The surface this nanobody covers on its target, a ribosomal protein eL8/eL30/eS12/Gadd45 domain-containing protein, is largely hydrophobic. A helix offers a methionine and a leucine among polar neighbours, and the following loop presents a proline and a phenylalanine.

Target sequence: MSDLNKLIKAKVKEGKVIMGYGEVLKLLKTQKLKKVVYANNLPADKIKMIEHNSKISKTDIEEYQGNGMDLGLVCGKPFSVGVIAIKGSEK

Starting nanobody: QVQLQESGGGLVQAGGSLRLSCAASGRTFSITIMGWFRKAPGKEREFVAAINLRDGRTYYADSVKGRFAFSRDNAKNTVYLQMNSLKPEDTAVYYCVAVRKISDDDDDYDIKVYWGQGTQVTVSS

Co-folded model of the target and the binder:
């Protein structure tokens, strides 16, 4: 199990993961998040939009080494998830 | 609008095999994902296996890879989970799950998730 997978699973259990392109994009426009993770099959225009807003908000961003189904499953969901955000840490 | 009927659970000795079935009825033409989750006493529901019906790609939890195998009968809207080399740790209620896309437009958030009632699998040591 990768370190990213361990982080995502832990944060899902803590209730600190936001799922969905639109919801993540909305949050990025108003705040800094701990990390944004996107599936490797996310359309390029959506990747560019998430990257742009992550740079503005100074949020870490990472491509998931898996498609939307893989990302959804690590989040415990039976459906595809293109983008997730991990909310800020206790710090 | 989608009904799921599981069958094939039961009691089996460790090392044995079972085959679970899940038949979907209703508005099945828009089902895009089918799969299995399981719930053991005192544990959270966990993913077991799934298939993306649009591209045929299958997914397995690490704990079942190489032991469980997914198959489908498109004519009957039925999926199967062949469970081999069963261990006591596989004891759980197994739930079939189906994901239906509500709309054909660009709104990918328009999905509905259906769960079966569950079938008990008990693996004795």
């Amino acid at each position: 199990m990768s370190d990213l997978n361990k982080l995502i699973k832990a944060k899902v259990k803590e209730g600190k993961v936001i799922m969905g392109y639109g919801e993540v994009l909305k949050l990025l426009k108003t705040q800094k998040l701990k990390k944004v993770v996107y599936a490797n099959n996310l359309p390029a225009d959506k990747i560019k939009m998430i990257e742009h807003n992550s740079k503005i908000s100074k949020t870490d961003i990472e491509e998931y080494q898996g498609n939307g189904m893989d990302l959804g499953l690590v989040c415990g969901k039976p459906f595809s998830v293109g983008v997730i955000a991990i909310k800020g840490s206790e710090k | 609008q989608v009904q799921l009927q599981e069958s094939g659970g039961g009691l089996v000795q460790a090392g044995g095999s079972l085959r679970l079935s899940c038949a979907a009825s209703g508005r099945t033409f828009s089902i895009t994902i089918m799969g299995w989750f399981r719930k053991a006493p005192g544990k959270e529901r966990e993913f077991v296996a799934a298939i993306n019906l649009r591209d045929g790609r299958t997914y397995y939890a690490d704990s079942v890879k190489g032991r469980f195998a997914f198959s489908r009968d498109n004519a009957k809207n039925t999926v199967y989970l062949q469970m081999n080399s069963l261990k006591p740790e596989d004891t759980a209620v197994y739930y079939c799950v189906a994901v239906r896309k509500i709309s054909d437009d660009d709104d990918d958030y328009d999905i509905k998730v259906y769960w079966g009632q569950g079938t008990q699998v008990t693996v004795s040591s």

Residues are numbered sequentially along each chain, without an antibody numbering scheme. At the start, binder residues I33, F47 and Y59 cover the target helix at M69 and L73, while the binder's F37, V97, V99, I111 and V113 gather around the target loop at P78 and F79. Every structure and binding effect here is computed, and none is measured. Each round makes swaps in the baseline, the best binder design so far.

## Round 1: Positions 33, 59 and 111

What do I33→V, Y59→H and I111→F do together?

Result: The variant is expected to be a weaker binder. In the baseline, Y59 in CDR2 hydrogen bonds to target N67 and rests against M69, D70 and L73, while binder I33 and I111 touch target M69 and F79 respectively. Histidine may not span that helix patch, but the variant cannot be placed reliably enough to tell.

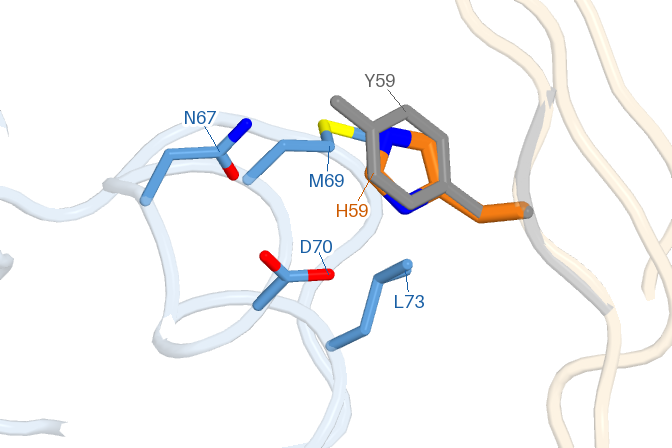
Y59→H laid onto the baseline pose near target N67, M69, D70 and L73, with the old side chain gray, the new one orange and target residues blue. Dashes in these pictures mark polar contacts in a single prediction; the text counts only contacts that most of the models share.

## Round 2: Positions 59 and 109

How does Y59→L fare with Y109→Q?

Result: The pair is predicted to diminish binding. Leucine lacks the ring and hydroxyl that Y59 presents to the target, whereas Y109 in CDR3 only grazes target G20. That makes position 59 the likelier cause, though the new pose is uncertain.

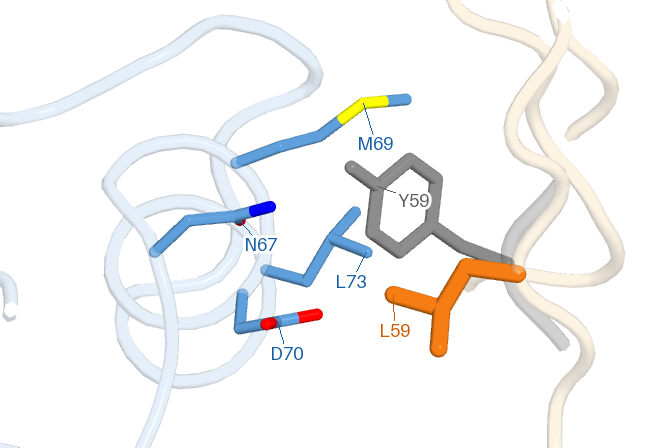
Y59→L beside target N67, M69, D70 and L73.

## Round 3: Positions 59 and 113

What about Y59→F with V113→L?

Result: This design is inferior by the score. Phenylalanine keeps the ring but cannot hydrogen bond to target N67, and leucine adds bulk where V113 meets target P78 and F79. Either could matter, and no dependable pose settles it.

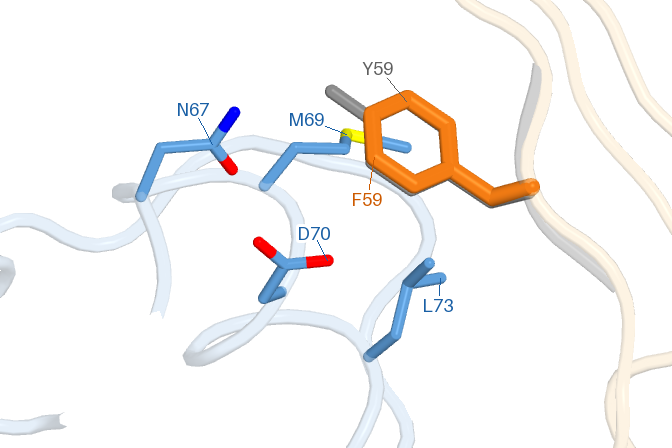
Y59→F laid onto the baseline pose, with target N67, M69, D70 and L73.

## Round 4: Position 107

What happens with D107→L alone?

Result: The swap is predicted to boost binding, and it enters the baseline. The CDR3 aspartate has no steady partner, but leucine reaches target L42, P43 and K46. Burying a nonpolar side chain there probably outweighs the contact that binder Y59 loses with target D70. Even lysine offers a hydrocarbon stem to lean on.

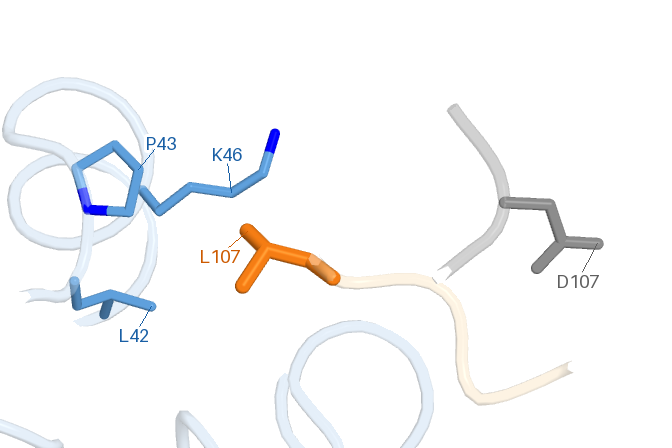
D107→L by target L42, P43 and K46, with the old binder laid onto the new pose.

## Round 5: Positions 50 and 113

How does the design respond to A50→V and V113→F?

Result: It is expected to be a much weaker binder. A50 just brushes target M69, and V113 already sits against target P78 and F79. Enlarging both may crowd the interface, although no trustworthy pose confirms this.

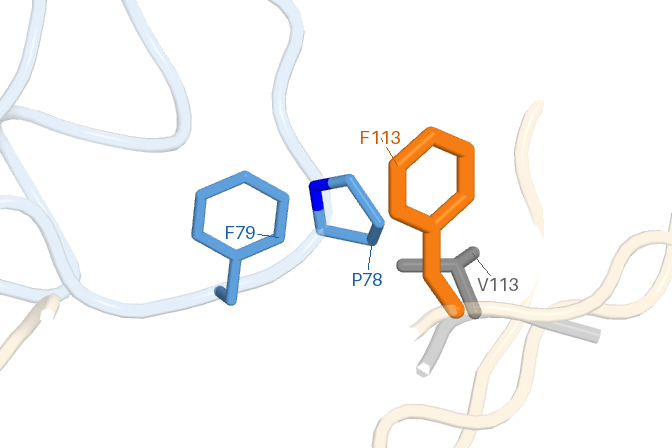
V113→F next to target P78 and F79.

## Round 6: Positions 59 and 99

What follows from Y59→Q plus V99→L?

Result: The combination is predicted to be very damaging. Glutamine removes the ring lying on target M69 and L73, while leucine reshapes a side chain touching target P78 and F79. Both patches may suffer, but the new contacts are unresolved.

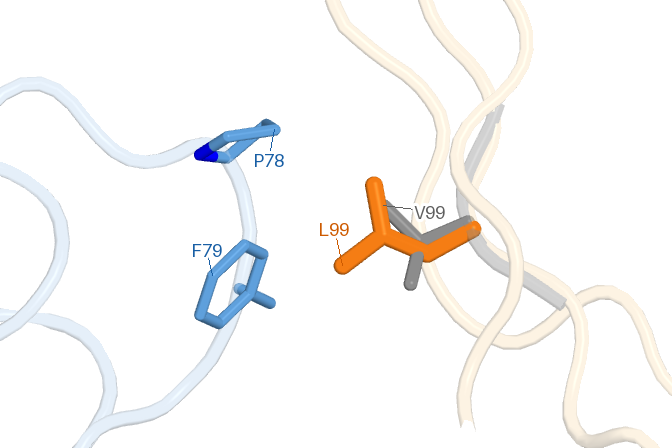
V99→L overlaid on the baseline pose at target P78 and F79.

## Round 7: Positions 109 and 113

Where do Y109→V and V113→M lead?

Result: They are predicted to diminish binding. In this baseline, Y109 touches target F79 and V81, and V113 touches target P78 and F79. One side chain shrinks as the other lengthens, and without a reliable pose their effects cannot be separated.

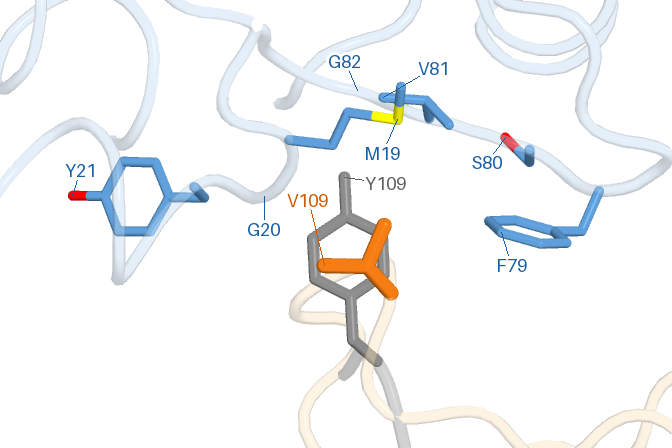
Y109→V among target residues including M19, F79 and V81.

## Round 8: Position 59

What does Y59→R do by itself?

Result: The variant is far inferior by the score. Its placement is uncertain, but a lone swap ties the loss to this position. A flexible, charged arginine is probably a poor substitute for a flat ring on the target's hydrophobic M69 and L73.

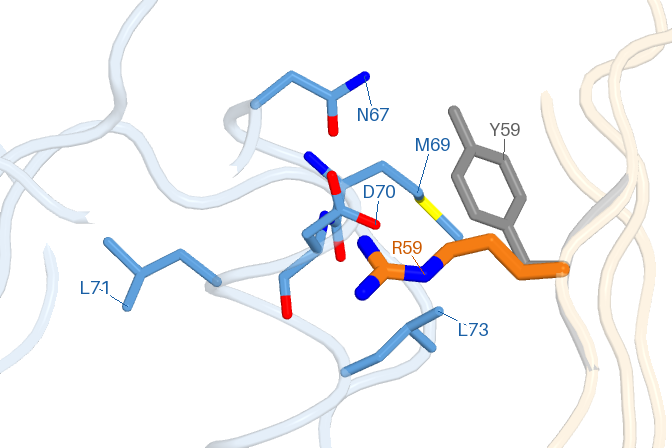
Y59→R overlaid on the baseline pose near target N67, M69, D70 and L73.

## Round 9: Positions 59, 99 and 109

How do the conservative swaps Y59→F, V99→I and Y109→F add up?

Result: They are predicted to diminish binding sharply. The original residues cover target M69, L73, P78, F79 and V81. Removing hydroxyls and adding a carbon may upset a close fit, but there is no credible new pose to explain so large a drop.

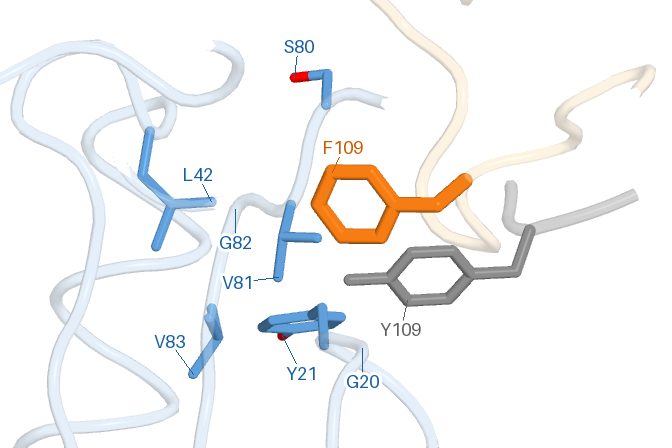
Y109→F near target residues including G20, Y21, L42 and V81.

## Round 10: Positions 33 and 111

What comes of trimming two isoleucines, with I33→V and I111→V?

Result: The modelled interface improves, and both swaps carry forward. V33 in CDR1 keeps target M69 but lets go of target F79, which binder V111 still touches. Binder Y59 also regains its hydrogen bond to target N67, so the smaller side chains may let the surfaces settle together.

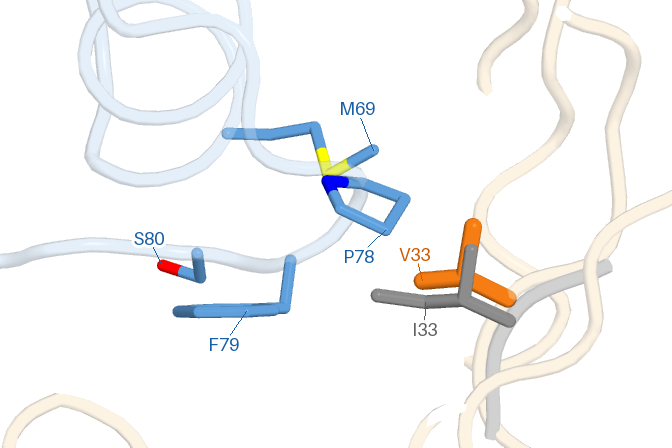
I33→V with target M69, P78, F79 and S80.

## Round 11: Positions 104, 109 and 112

What is the effect of D104→P, Y109→V and K112→E?

Result: The trio is predicted to be advantageous and joins the baseline. Where Y109 touches only target F79, valine meets M19, F79 and V81, a hydrophobic cluster that plausibly suits its compact shape. Binder positions 104 and 112 make no lasting target contact before or after, but could contribute indirectly.

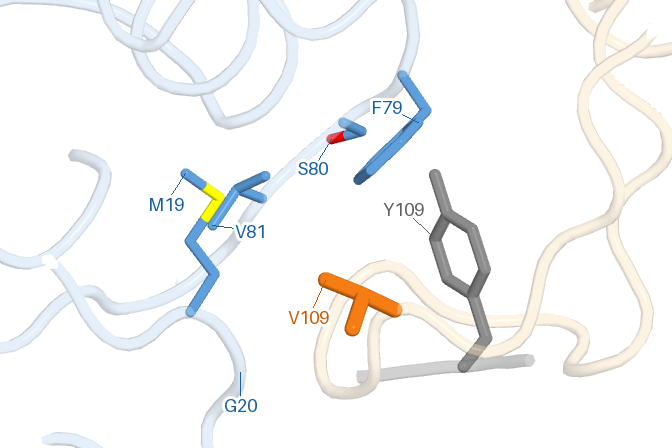
Y109→V by target M19, F79 and V81, with the old binder laid onto the new pose.

## Round 12: Positions 58 and 102

How do T58→I and I102→L play out?

Result: The variant is superior by the score and becomes the baseline. Neither position holds a steady contact with the target in either design, so the contacts do not explain the gain.

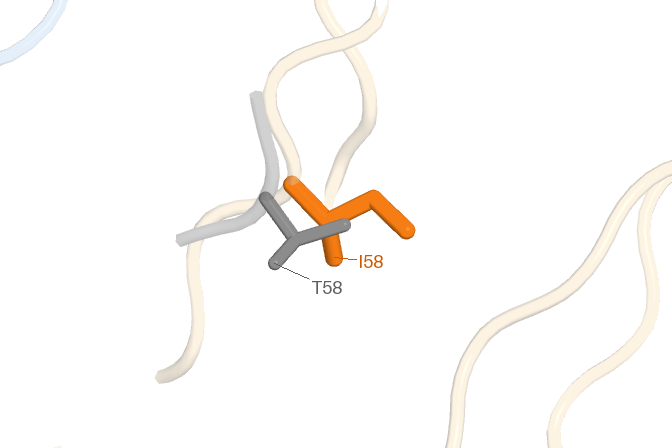
T58→I, with no target residue close enough to draw.

## Round 13: Positions 33, 107 and 109

What if V33→A, L107→F and V109→D arrive together?

Result: The modelled interface deteriorates. Alanine gives up target M69, and aspartate leaves target M19 and F79. F107 trades leucine's contact with target K46 and backbone hydrogen bond with Y21 for a patch including N41, L42, P43 and V81. Binder D105 gains a salt bridge to target K46, but binder D108 loses its hydrogen bond to the target's G22 backbone. The new contacts apparently fail to repay the losses.

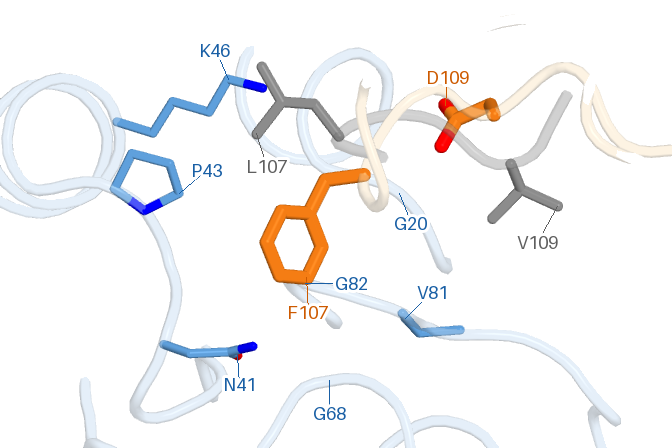
L107→F and V109→D among target residues including G20, N41, P43, K46 and V81.

## Round 14: Position 109

What does the reversal V109→Y do alone?

Result: The design is expected to be a weaker binder. Tyrosine keeps target M19 and F79, adds G20 and hydrogen bonds to the M19 backbone. However, binder L107 and D108 lose their hydrogen bonds to target Y21 and G22, and binder V99 loses target F79. The larger ring seems to displace its CDR3 neighbours.

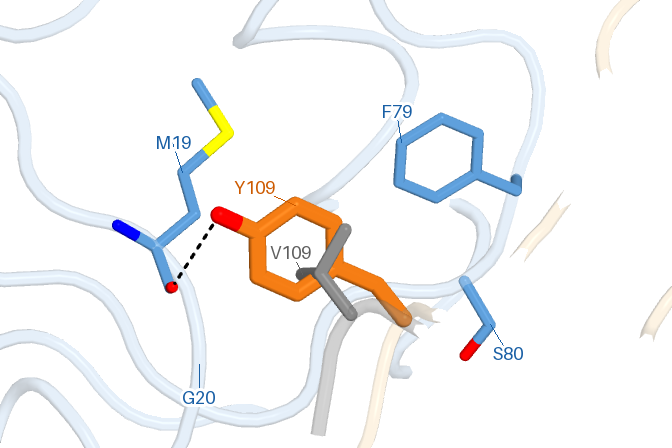
V109→Y beside target M19, G20, F79 and S80.

## Round 15: Positions 59 and 99

How does Y59→F fare alongside V99→G?

Result: The pair is predicted to be severely damaging. It deletes both the hydroxyl that bonds to target N67 and the side chain resting on target P78 and F79. Glycine may also loosen CDR3, though the resulting arrangement is unclear.

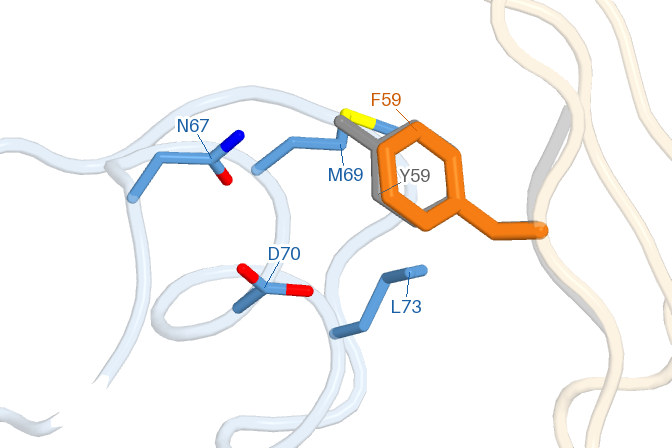
Y59→F superimposed on the baseline pose at target N67, M69, D70 and L73.

## Round 16: Positions 33 and 59

What changes with V33→M and Y59→K?

Result: The modelled interface deteriorates greatly. Lysine forms a salt bridge with target D70 and keeps L73, but loses N67 and M69. Position 33 also leaves target M69, moving to P78. Elsewhere, binder W115 gains target P78 and binder V99 loses target F79. Giving up the M69 contacts plausibly costs more than the salt bridge returns.

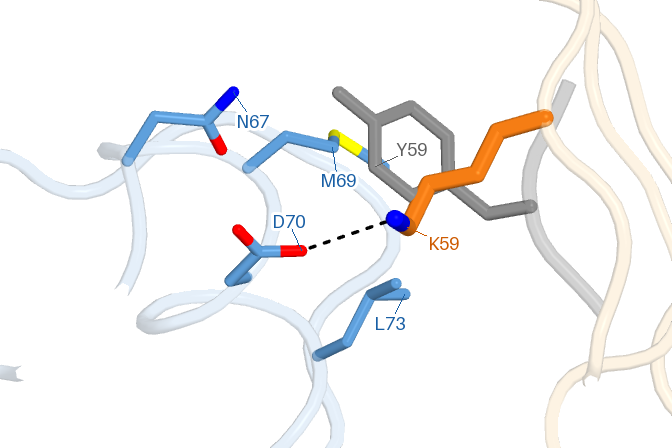
Y59→K with target N67, M69, D70 and L73.

## Round 17: Positions 99 and 107

What do V99→R and L107→F bring?

Result: The variant is expected to be a far weaker binder. Arginine puts a charge where valine meets the target's nonpolar P78 and F79, and phenylalanine enlarges the residue next to target Y21 and K46. With no convincing pose, both remain suspects.

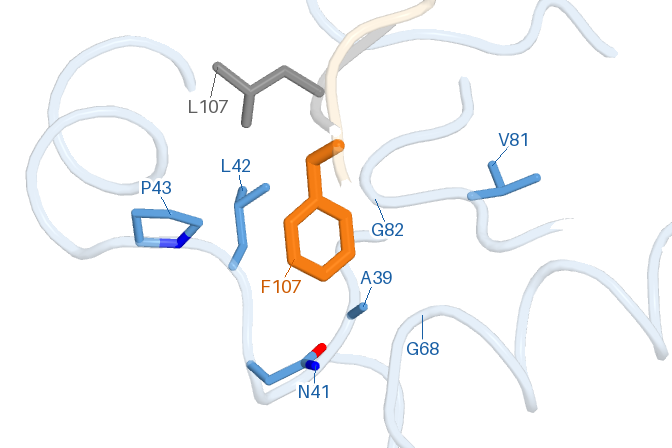
L107→F near target residues including N41, L42, P43 and V81.

## Round 18: Positions 99 and 109

How does V99→I work with V109→A?

Result: The pair is predicted to diminish binding. Isoleucine retains target P78 and F79, but alanine loses target M19 and F79. Binder L107 shifts from target K46 to N41, and the hydrogen bonds to target Y21 and G22 vanish. New links from binder K101 to target S80 and binder D106 to target K46 do not compensate. Alanine may be too small to anchor the loop.

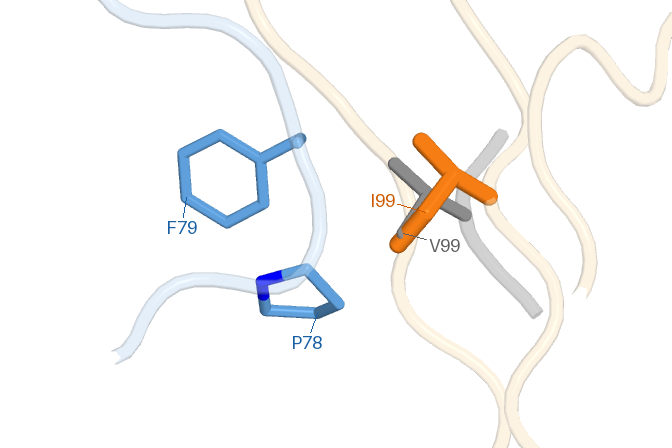
V99→I against target P78 and F79.

## What this target wants

The best design overall comes from round 12 and carries I33→V, T58→I, I102→L, D104→P, D107→L, Y109→V, I111→V and K112→E. It is expected to be a much stronger binder than the start, with moderate confidence in its modelled interface.

Final nanobody: QVQLQESGGGLVQAGGSLRLSCAASGRTFSITVMGWFRKAPGKEREFVAAINLRDGRIYYADSVKGRFAFSRDNAKNTVYLQMNSLKPEDTAVYYCVAVRKLSPDDLDVDVEVYWGQGTQVTVSS

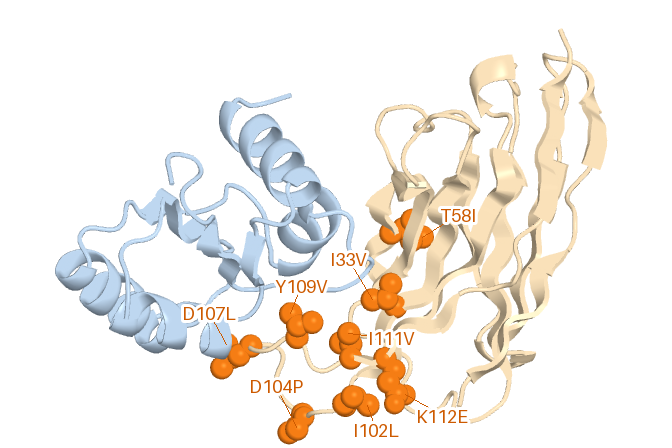
The whole final complex, with the target pale blue, the binder pale orange and side chains that differ from the start as orange spheres.

On the target helix, the predictions favor tyrosine at binder position 59, covering target M69 and L73 and hydrogen bonding to nearby N67, with binder V33 and F47 alongside. Around target P78 and F79, they favor the binder's F37 and compact valines at 97, 99, 111 and 113. Single swaps support leucine at binder 107, beside target K46, and valine at binder 109, on target M19 and F79. In this arrangement, CDR3 also hydrogen bonds to the target backbone at Y21 and G22.

The predictions disfavor every variant that replaces binder Y59 or V99, enlarges V113 or puts phenylalanine at 107, although among these only Y59→R is tested alone. They also argue against placing charges on the hydrophobic patches, and against gaining a salt bridge or hydrogen bond at the cost of close nonpolar packing.